Nanobody variants against the YjbR protein of Thermomonosporaceae

The nanobody (VHH) covers a patch of the Thermomonosporaceae YjbR protein made of beta strands and their neighbouring loops, where exposed aromatic rings lie among small polar and charged side chains. All structures and binding effects described here are predicted by computation, and none has been measured.

Target sequence, possibly one domain of the protein: MVSDRRVGYLEALERELDTRGLVARVVRTRSGPAFLRVVNPEAASLAEDVTCAPVPETADHYFWWSWGERMHRVDDVGGAALKLAHVLQPLGGAGAAPGGREHSAAS

Starting binder sequence: QLQLVESGGGLVQAGGSMRLSCAASGSSDYYTNGWHRQAPGKQRELVAAIFLETTYLDDSVKGRFTISRDNTKNTVYLQMNSLKVEDTAVYYCARRDFDEGGKIYWGQGTQVTVSS

Numbering runs sequentially along each chain, without an antibody scheme. At the start, the binder's CDR1 touches the target loops around Pro33 and Trp67, CDR2 lies over target Phe35, Asp49 and Trp67, and CDR3 reaches target Arg6 and Trp64. Each variant is made from the baseline, the best design so far, and compared with it. Mutations always refer to the binder.

Variant 1. With p.Thr32Pro, p.Asp99Leu and p.Gly102Ala, the design is about level with the baseline by the score and is not kept. In CDR1, proline cannot donate the hydrogen bond that Thr32 makes to the backbone of target Ser66, and it also loses target Trp67. In CDR3, Leu99 adds contact with target Gly32, and Ala102 reaches target Trp64. Gains and losses may cancel.

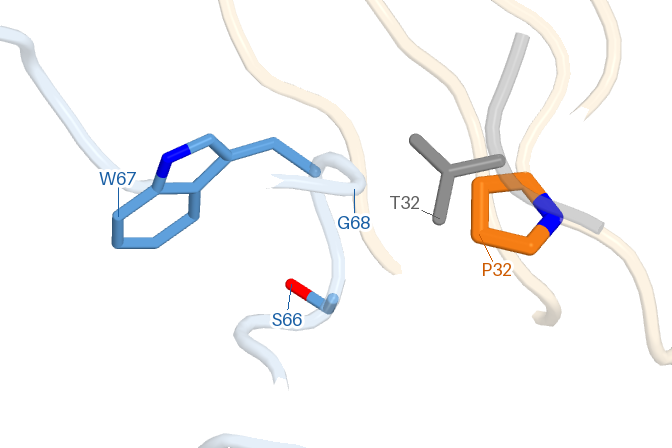
The p.Thr32Pro site, with the old side chain in gray, the new one in orange, and target Ser66, Trp67 and Gly68 in blue. Throughout, dashed lines are the polar contacts of just the one model drawn; the discussion ignores those that don't recur across predictions.

Variant 2. The CDR2 pair p.Phe51Leu and p.Thr54Tyr is inferior by the score. In the baseline, Phe51 rests against target Asp49, Thr51 and Ser66, while Thr54 hydrogen-bonds to that same aspartate. The variant cannot be placed reliably on the target, so any explanation rests on the old contacts: leucine may cover less surface, and tyrosine's hydroxyl may overshoot the carboxylate.

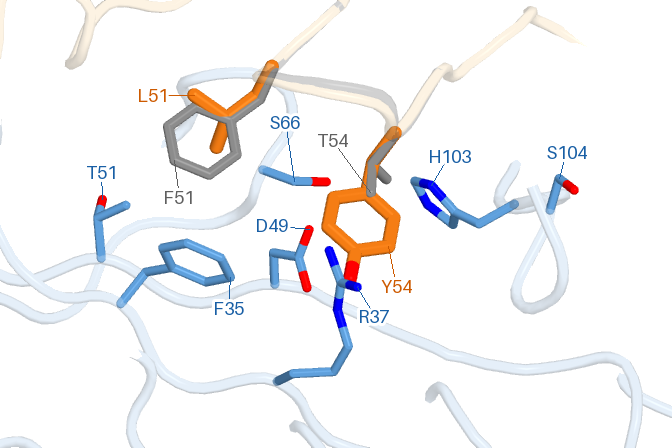
Mutations p.Thr54Tyr and p.Phe51Leu, laid onto the baseline pose near target Phe35, Asp49, Thr51 and Ser66.

Variant 3. Combining p.Leu57Val, p.Asp58Glu and p.Asp99Ala gives an inferior score. Of the original residues, only Asp99 has a firm contact, with target Pro33; Asp58 grazes target Gly100, and Leu57 has no steady partner. The new binding mode is uncertain, and these sparse contacts do not explain why.

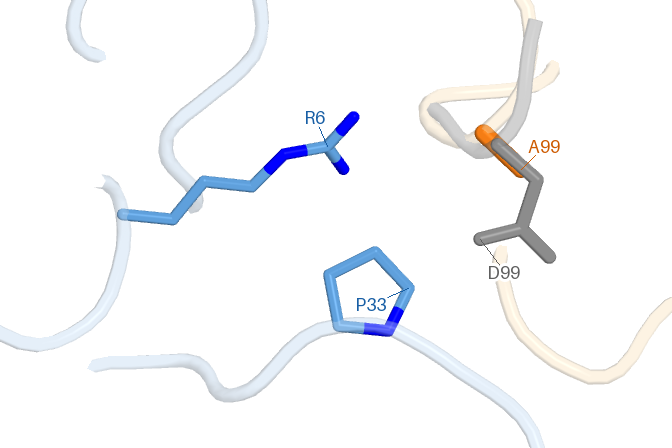
Mutation p.Asp99Ala beside target Arg6 and Pro33.

Variant 4. A design carrying p.Tyr30Ser, p.Phe51Asn and p.Glu53Leu is inferior to the baseline. Binder Tyr30 hydrogen-bonds to target Thr29 and lies along target Gly32 and Pro33, whereas Glu53 has no stable contact. Replacing the rings at 30 and 51 with small polar groups plausibly removes too much packing, and no dependable pose emerges.

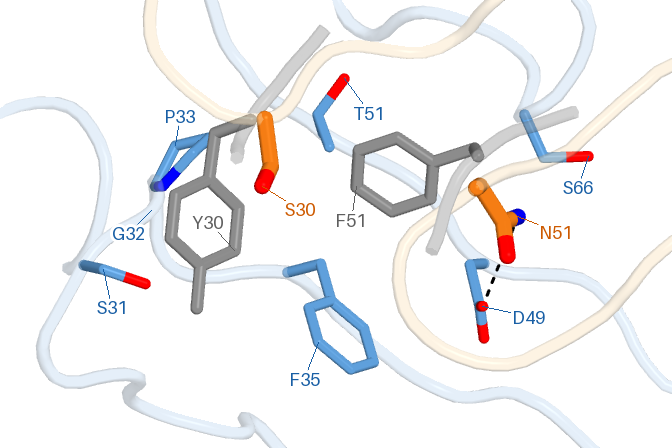
Mutations p.Phe51Asn and p.Tyr30Ser with target Gly32, Pro33, Asp49 and Thr51.

Variant 5. The set p.Leu57Tyr, p.Asp58Asn and p.Arg96Lys also scores as inferior. The main contacts at stake belong to Arg96 in CDR3, which leans on target Trp64 and hydrogen-bonds to the backbone of target Gly68. Lysine keeps the charge but may not reproduce that geometry. With the complex unresolved, the three effects cannot be separated.

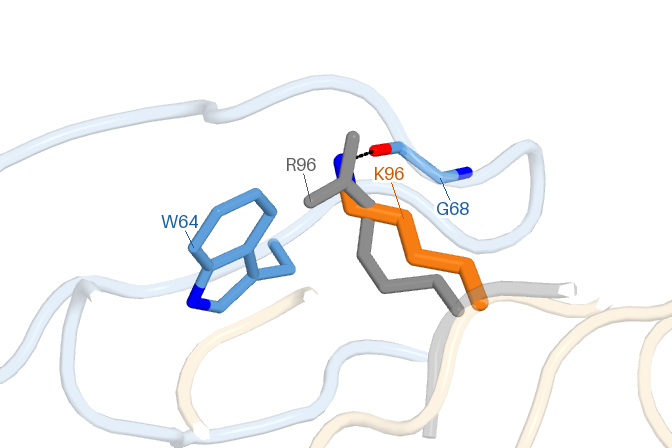
Mutation p.Arg96Lys next to target Trp64 and Gly68.

Variant 6. Together, p.Thr32His, p.Ala49Val and p.Arg96Gln are inferior by the score. All three original residues meet the target stretch from Trp64 to Gly68, with binder Ala49 directly against Trp67. Larger side chains at 32 and 49 may crowd this loop, although the model offers no trustworthy arrangement to check.

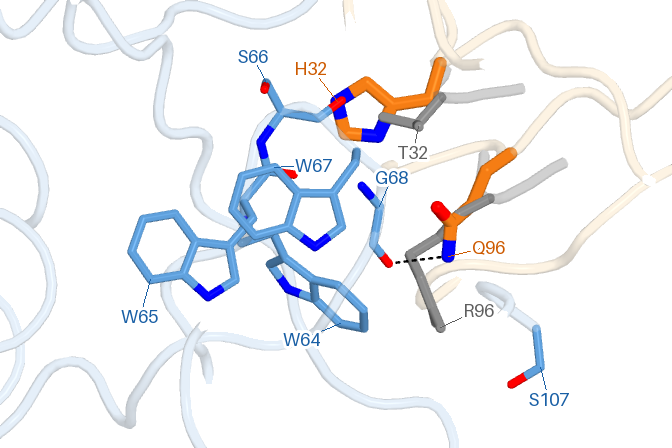
Mutations p.Thr32His and p.Arg96Gln along target Trp64 to Gly68.

Variant 7. Introducing p.Thr32Tyr, p.Phe51Ala and p.Asp58His yields an inferior design. Tyrosine puts a large ring where threonine bonds to the backbone of target Ser66, and alanine removes the ring covering target Asp49 and Thr51. Either could account for the lack of a well-defined pose.

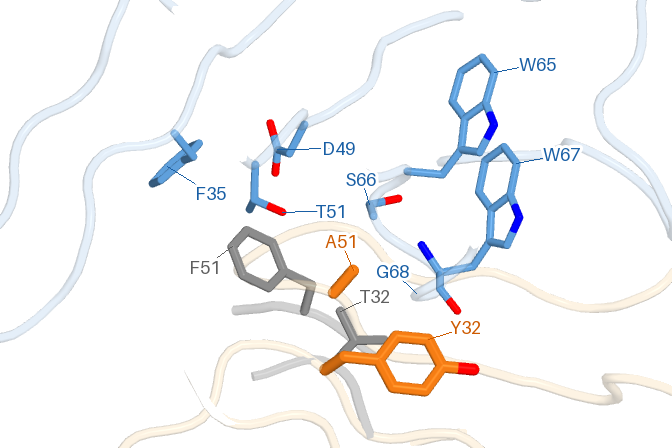
Mutations p.Phe51Ala and p.Thr32Tyr, laid onto the baseline pose near target Asp49, Thr51, Ser66 and Trp67.

Variant 8. For p.Thr32His with p.Phe51Tyr, the score is again inferior. Histidine may be too bulky to preserve the bond to target Ser66, and tyrosine adds a hydroxyl that needs room and a partner near target Thr51. The new contacts cannot be assigned with confidence.

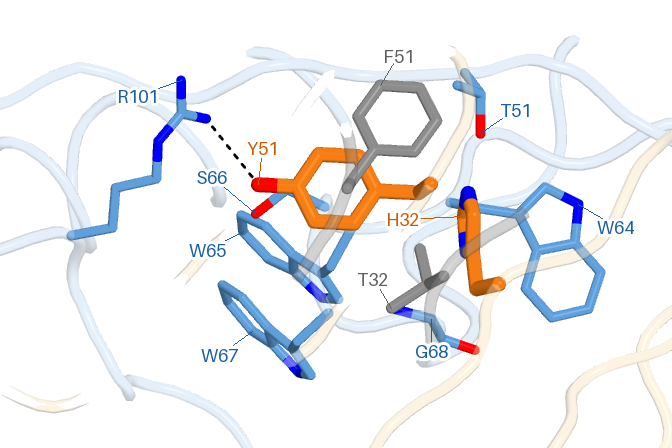
Mutations p.Thr32His and p.Phe51Tyr with target Thr51, Ser66 and Trp67.

Variant 9. The combination of p.Thr54Tyr, p.Asp58Thr and p.Asp99Phe is inferior by the score. Large rings replace the short side chains that meet target Asp49 and Pro33, and the binder's placement becomes uncertain. As in variant 2, losing the hydrogen bond from Thr54 is a plausible cause.

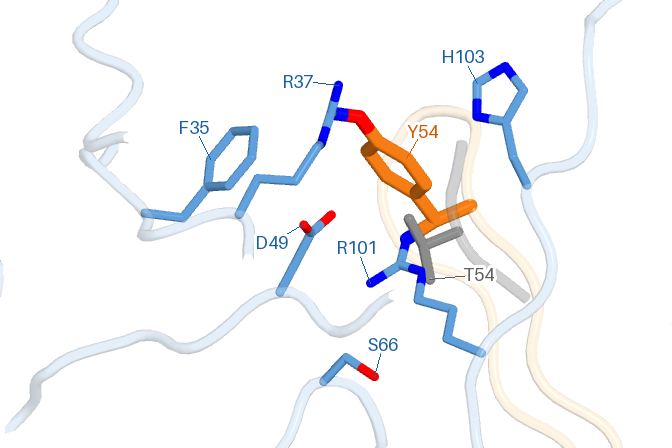
Mutation p.Thr54Tyr near target Phe35, Arg37 and Asp49.

Variant 10. Mutations p.Ala49Val, p.Tyr56Ala and p.Asp99Glu leave the design inferior to the baseline. Binder Tyr56 and Ala49, along with framework Leu46, surround target Trp67, and Tyr56 also touches the target's C-terminal tail. Removing one wall of this enclosure while thickening another may spoil the fit around the indole. No reliable complex is predicted.

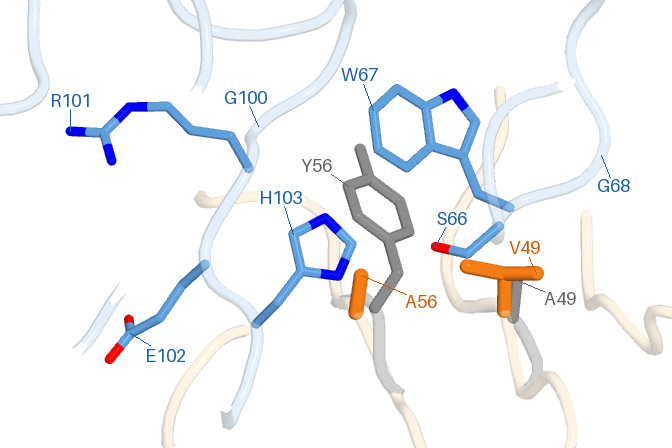
Mutations p.Tyr56Ala and p.Ala49Val, laid onto the baseline pose near target Trp67, Arg101 and His103.

Variant 11. With p.Leu52Phe and p.Gly102Val, the design is superior by the score and becomes the baseline. In CDR2, Phe52 keeps leucine's contact with target Phe35, now ring against ring. In CDR3, where glycine only skims the target, Val102 packs against target Trp64 and forms a backbone-to-backbone hydrogen bond with target Pro54. Binder Tyr56 loses its contact with target His103. Fuller hydrophobic packing and a less flexible CDR3 may explain the gain, but neither mutation is tested alone.

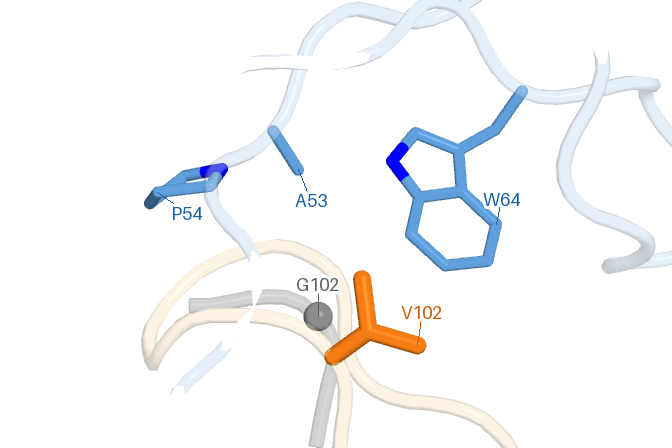
Mutation p.Gly102Val with target Ala53, Pro54 and Trp64.

Variant 12. Adding p.Thr54Asp, p.Leu57Val and p.Arg96Leu makes the design far inferior to the new baseline. Aspartate replaces a hydrogen-bond donor with a negative charge beside target Asp49, which probably repels it. Leucine also cannot make arginine's side-chain bond to target Gly68. The prediction settles on no clear pose.

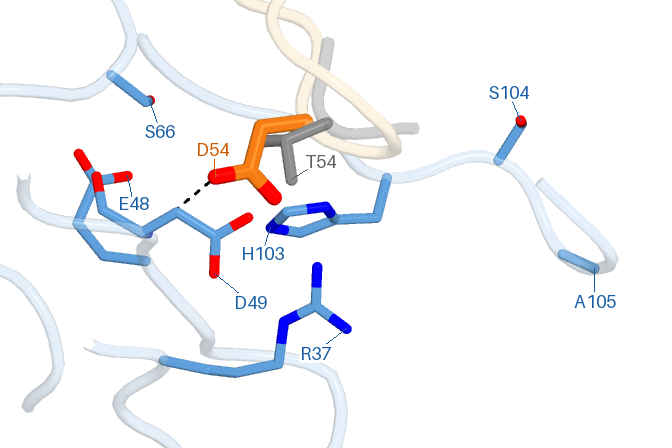
Mutation p.Thr54Asp near target Arg37, Glu48 and Asp49.

Variant 13. The mutations p.Glu53Asp, p.Thr54Ser and p.Val102Ile are far inferior by the score. Serine keeps a hydroxyl for target Asp49, isoleucine remains hydrophobic for target Trp64, and Glu53 only brushes the target's tail in the baseline. These contacts do not readily explain the drop or the uncertain pose, though exact side-chain shape may matter.

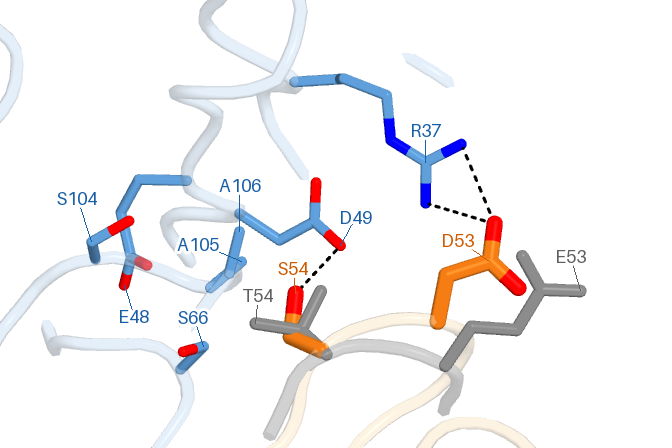
Mutations p.Thr54Ser and p.Glu53Asp with target Arg37, Asp49 and Ser104 to Ala106.

Variant 14. Pairing p.Thr54Gly with p.Val102Gly gives a far inferior score. The side chains that engage target Asp49 and Trp64 both disappear, and glycine may loosen both loops. The starting design has a defined pose with Gly102 while this variant has none, which suggests that losing Thr54 contributes.

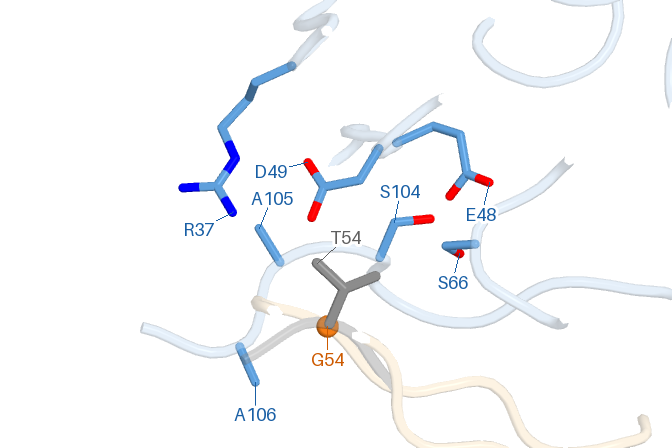
Mutation p.Thr54Gly, laid onto the baseline pose near target Arg37, Asp49 and Ser66.

Variant 15. A design with p.Leu57His, p.Arg96Tyr and p.Asp99His is far inferior as well. In this baseline, Asp99 makes a backbone hydrogen bond to target Arg6, which histidine could in principle retain, and Leu57 is peripheral. Tyrosine may fit poorly where Arg96 meets target Gly68, but without a credible pose the cause stays open.

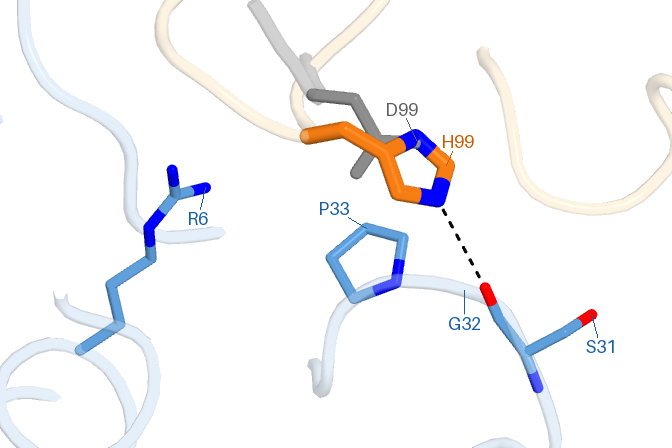
Mutation p.Asp99His beside target Arg6 and Ser31 to Pro33.

Variant 16. The set p.Phe51His, p.Leu57Tyr and p.Asp99Ser is superior by the score and is carried forward. His51 stays against target Phe35 and Asp49, giving up target Thr51 and Ser66 but adding a hydrogen bond to the aspartate, against which binder Thr54 now also packs. Ser99 preserves the backbone bond to target Arg6, and Tyr57 lightly touches target Pro98 and Arg101. A ring that donates a hydrogen bond may suit this acidic spot, though its share of the gain is unknown.

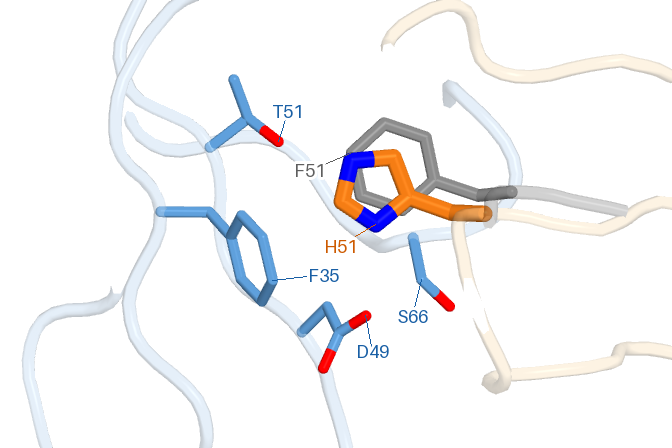
Mutation p.Phe51His with target Phe35, Asp49, Thr51 and Ser66.

Variant 17. Applying p.His51Phe, p.Arg96Val and p.Ser99Asp produces a superior design, which becomes the baseline. The pose shifts: Phe51 trades histidine's hydrogen bond for renewed contact with target Thr51 and Ser66, and Val102 regains its backbone bond to target Pro54. Asp99 keeps the backbone bond to target Arg6, while Val96 scarcely reaches target Gly68, on which arginine rested. Since positions 51 and 99 revert, only Tyr57 and Val96 distinguish this design from variant 11. Neither makes much contact, so the benefit may be indirect, perhaps through a compact valine letting CDR3 settle differently.

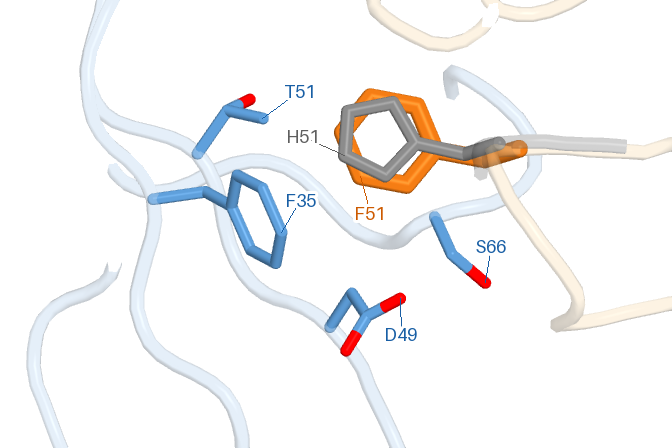
Mutation p.His51Phe among target Phe35, Asp49, Thr51 and Ser66.

Variant 18. With p.Tyr30Phe, p.Phe52His and p.Asp99Ser, the result is inferior by the score. Phe30 keeps target Gly32 and Pro33 but loses Ser31, His52 still meets target Phe35, and Ser99 retains the bond to target Arg6. New contacts from binder Thr32 to target Gly68 and binder Glu100 to target Arg6 do not compensate. The missing hydroxyl at 30 or the more polar ring at 52 may be responsible.

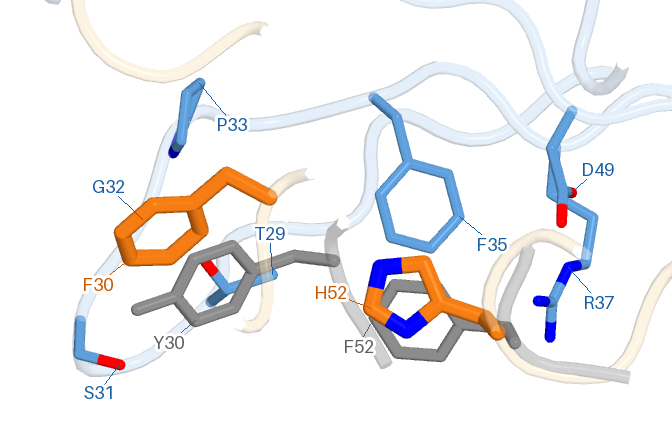
Mutations p.Tyr30Phe and p.Phe52His near target Ser31, Gly32, Pro33 and Phe35.

The best design overall is variant 17, far superior to the start by the score and with a confidently predicted interface. It carries p.Leu52Phe, p.Leu57Tyr, p.Arg96Val and p.Gly102Val.

Final binder sequence: QLQLVESGGGLVQAGGSMRLSCAASGSSDYYTNGWHRQAPGKQRELVAAIFFETTYYDDSVKGRFTISRDNTKNTVYLQMNSLKVEDTAVYYCARVDFDEGVKIYWGQGTQVTVSS

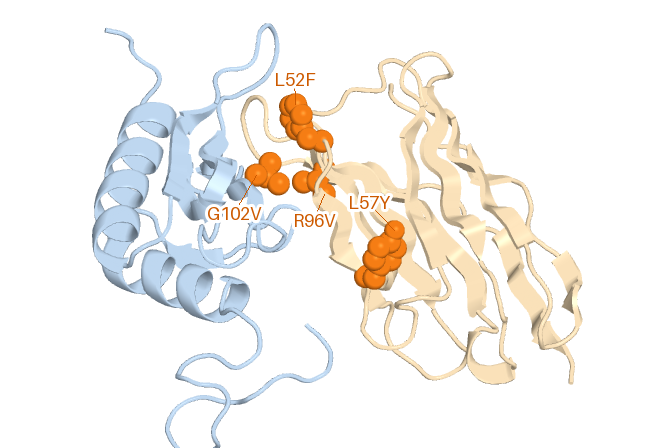
The whole final complex, with the target in pale blue, the binder in pale orange, and side chains that differ from the start as orange spheres.

The predictions favor a binder that covers this target's exposed rings with hydrophobic side chains. Binder Phe51 and Phe52 meet target Phe35, with histidine also workable at 51. Binder Phe98 and Val102 meet target Trp64, while Leu46, a small Ala49 and an aromatic Tyr56 enclose target Trp67. Binder Tyr30 covers the target loop from Ser31 to Pro33.

The favored polar contacts run from binder Thr54 to target Asp49, from binder Thr32 to the backbone of target Ser66, and from binder Glu53 to target Arg37 as a salt bridge. The CDR3 backbone bonds to target Arg6 at positions 98 and 99 and to target Pro54 at 102. Aspartate or serine serves at 99, and valine suits 96 despite little contact.

Because mutations always come in groups, the cautions are inferences. The predictions disfavor replacing Thr54, placing bulky rings at 32, enlarging Ala49, removing the rings at 30, 51 or 56, and returning 102 to glycine.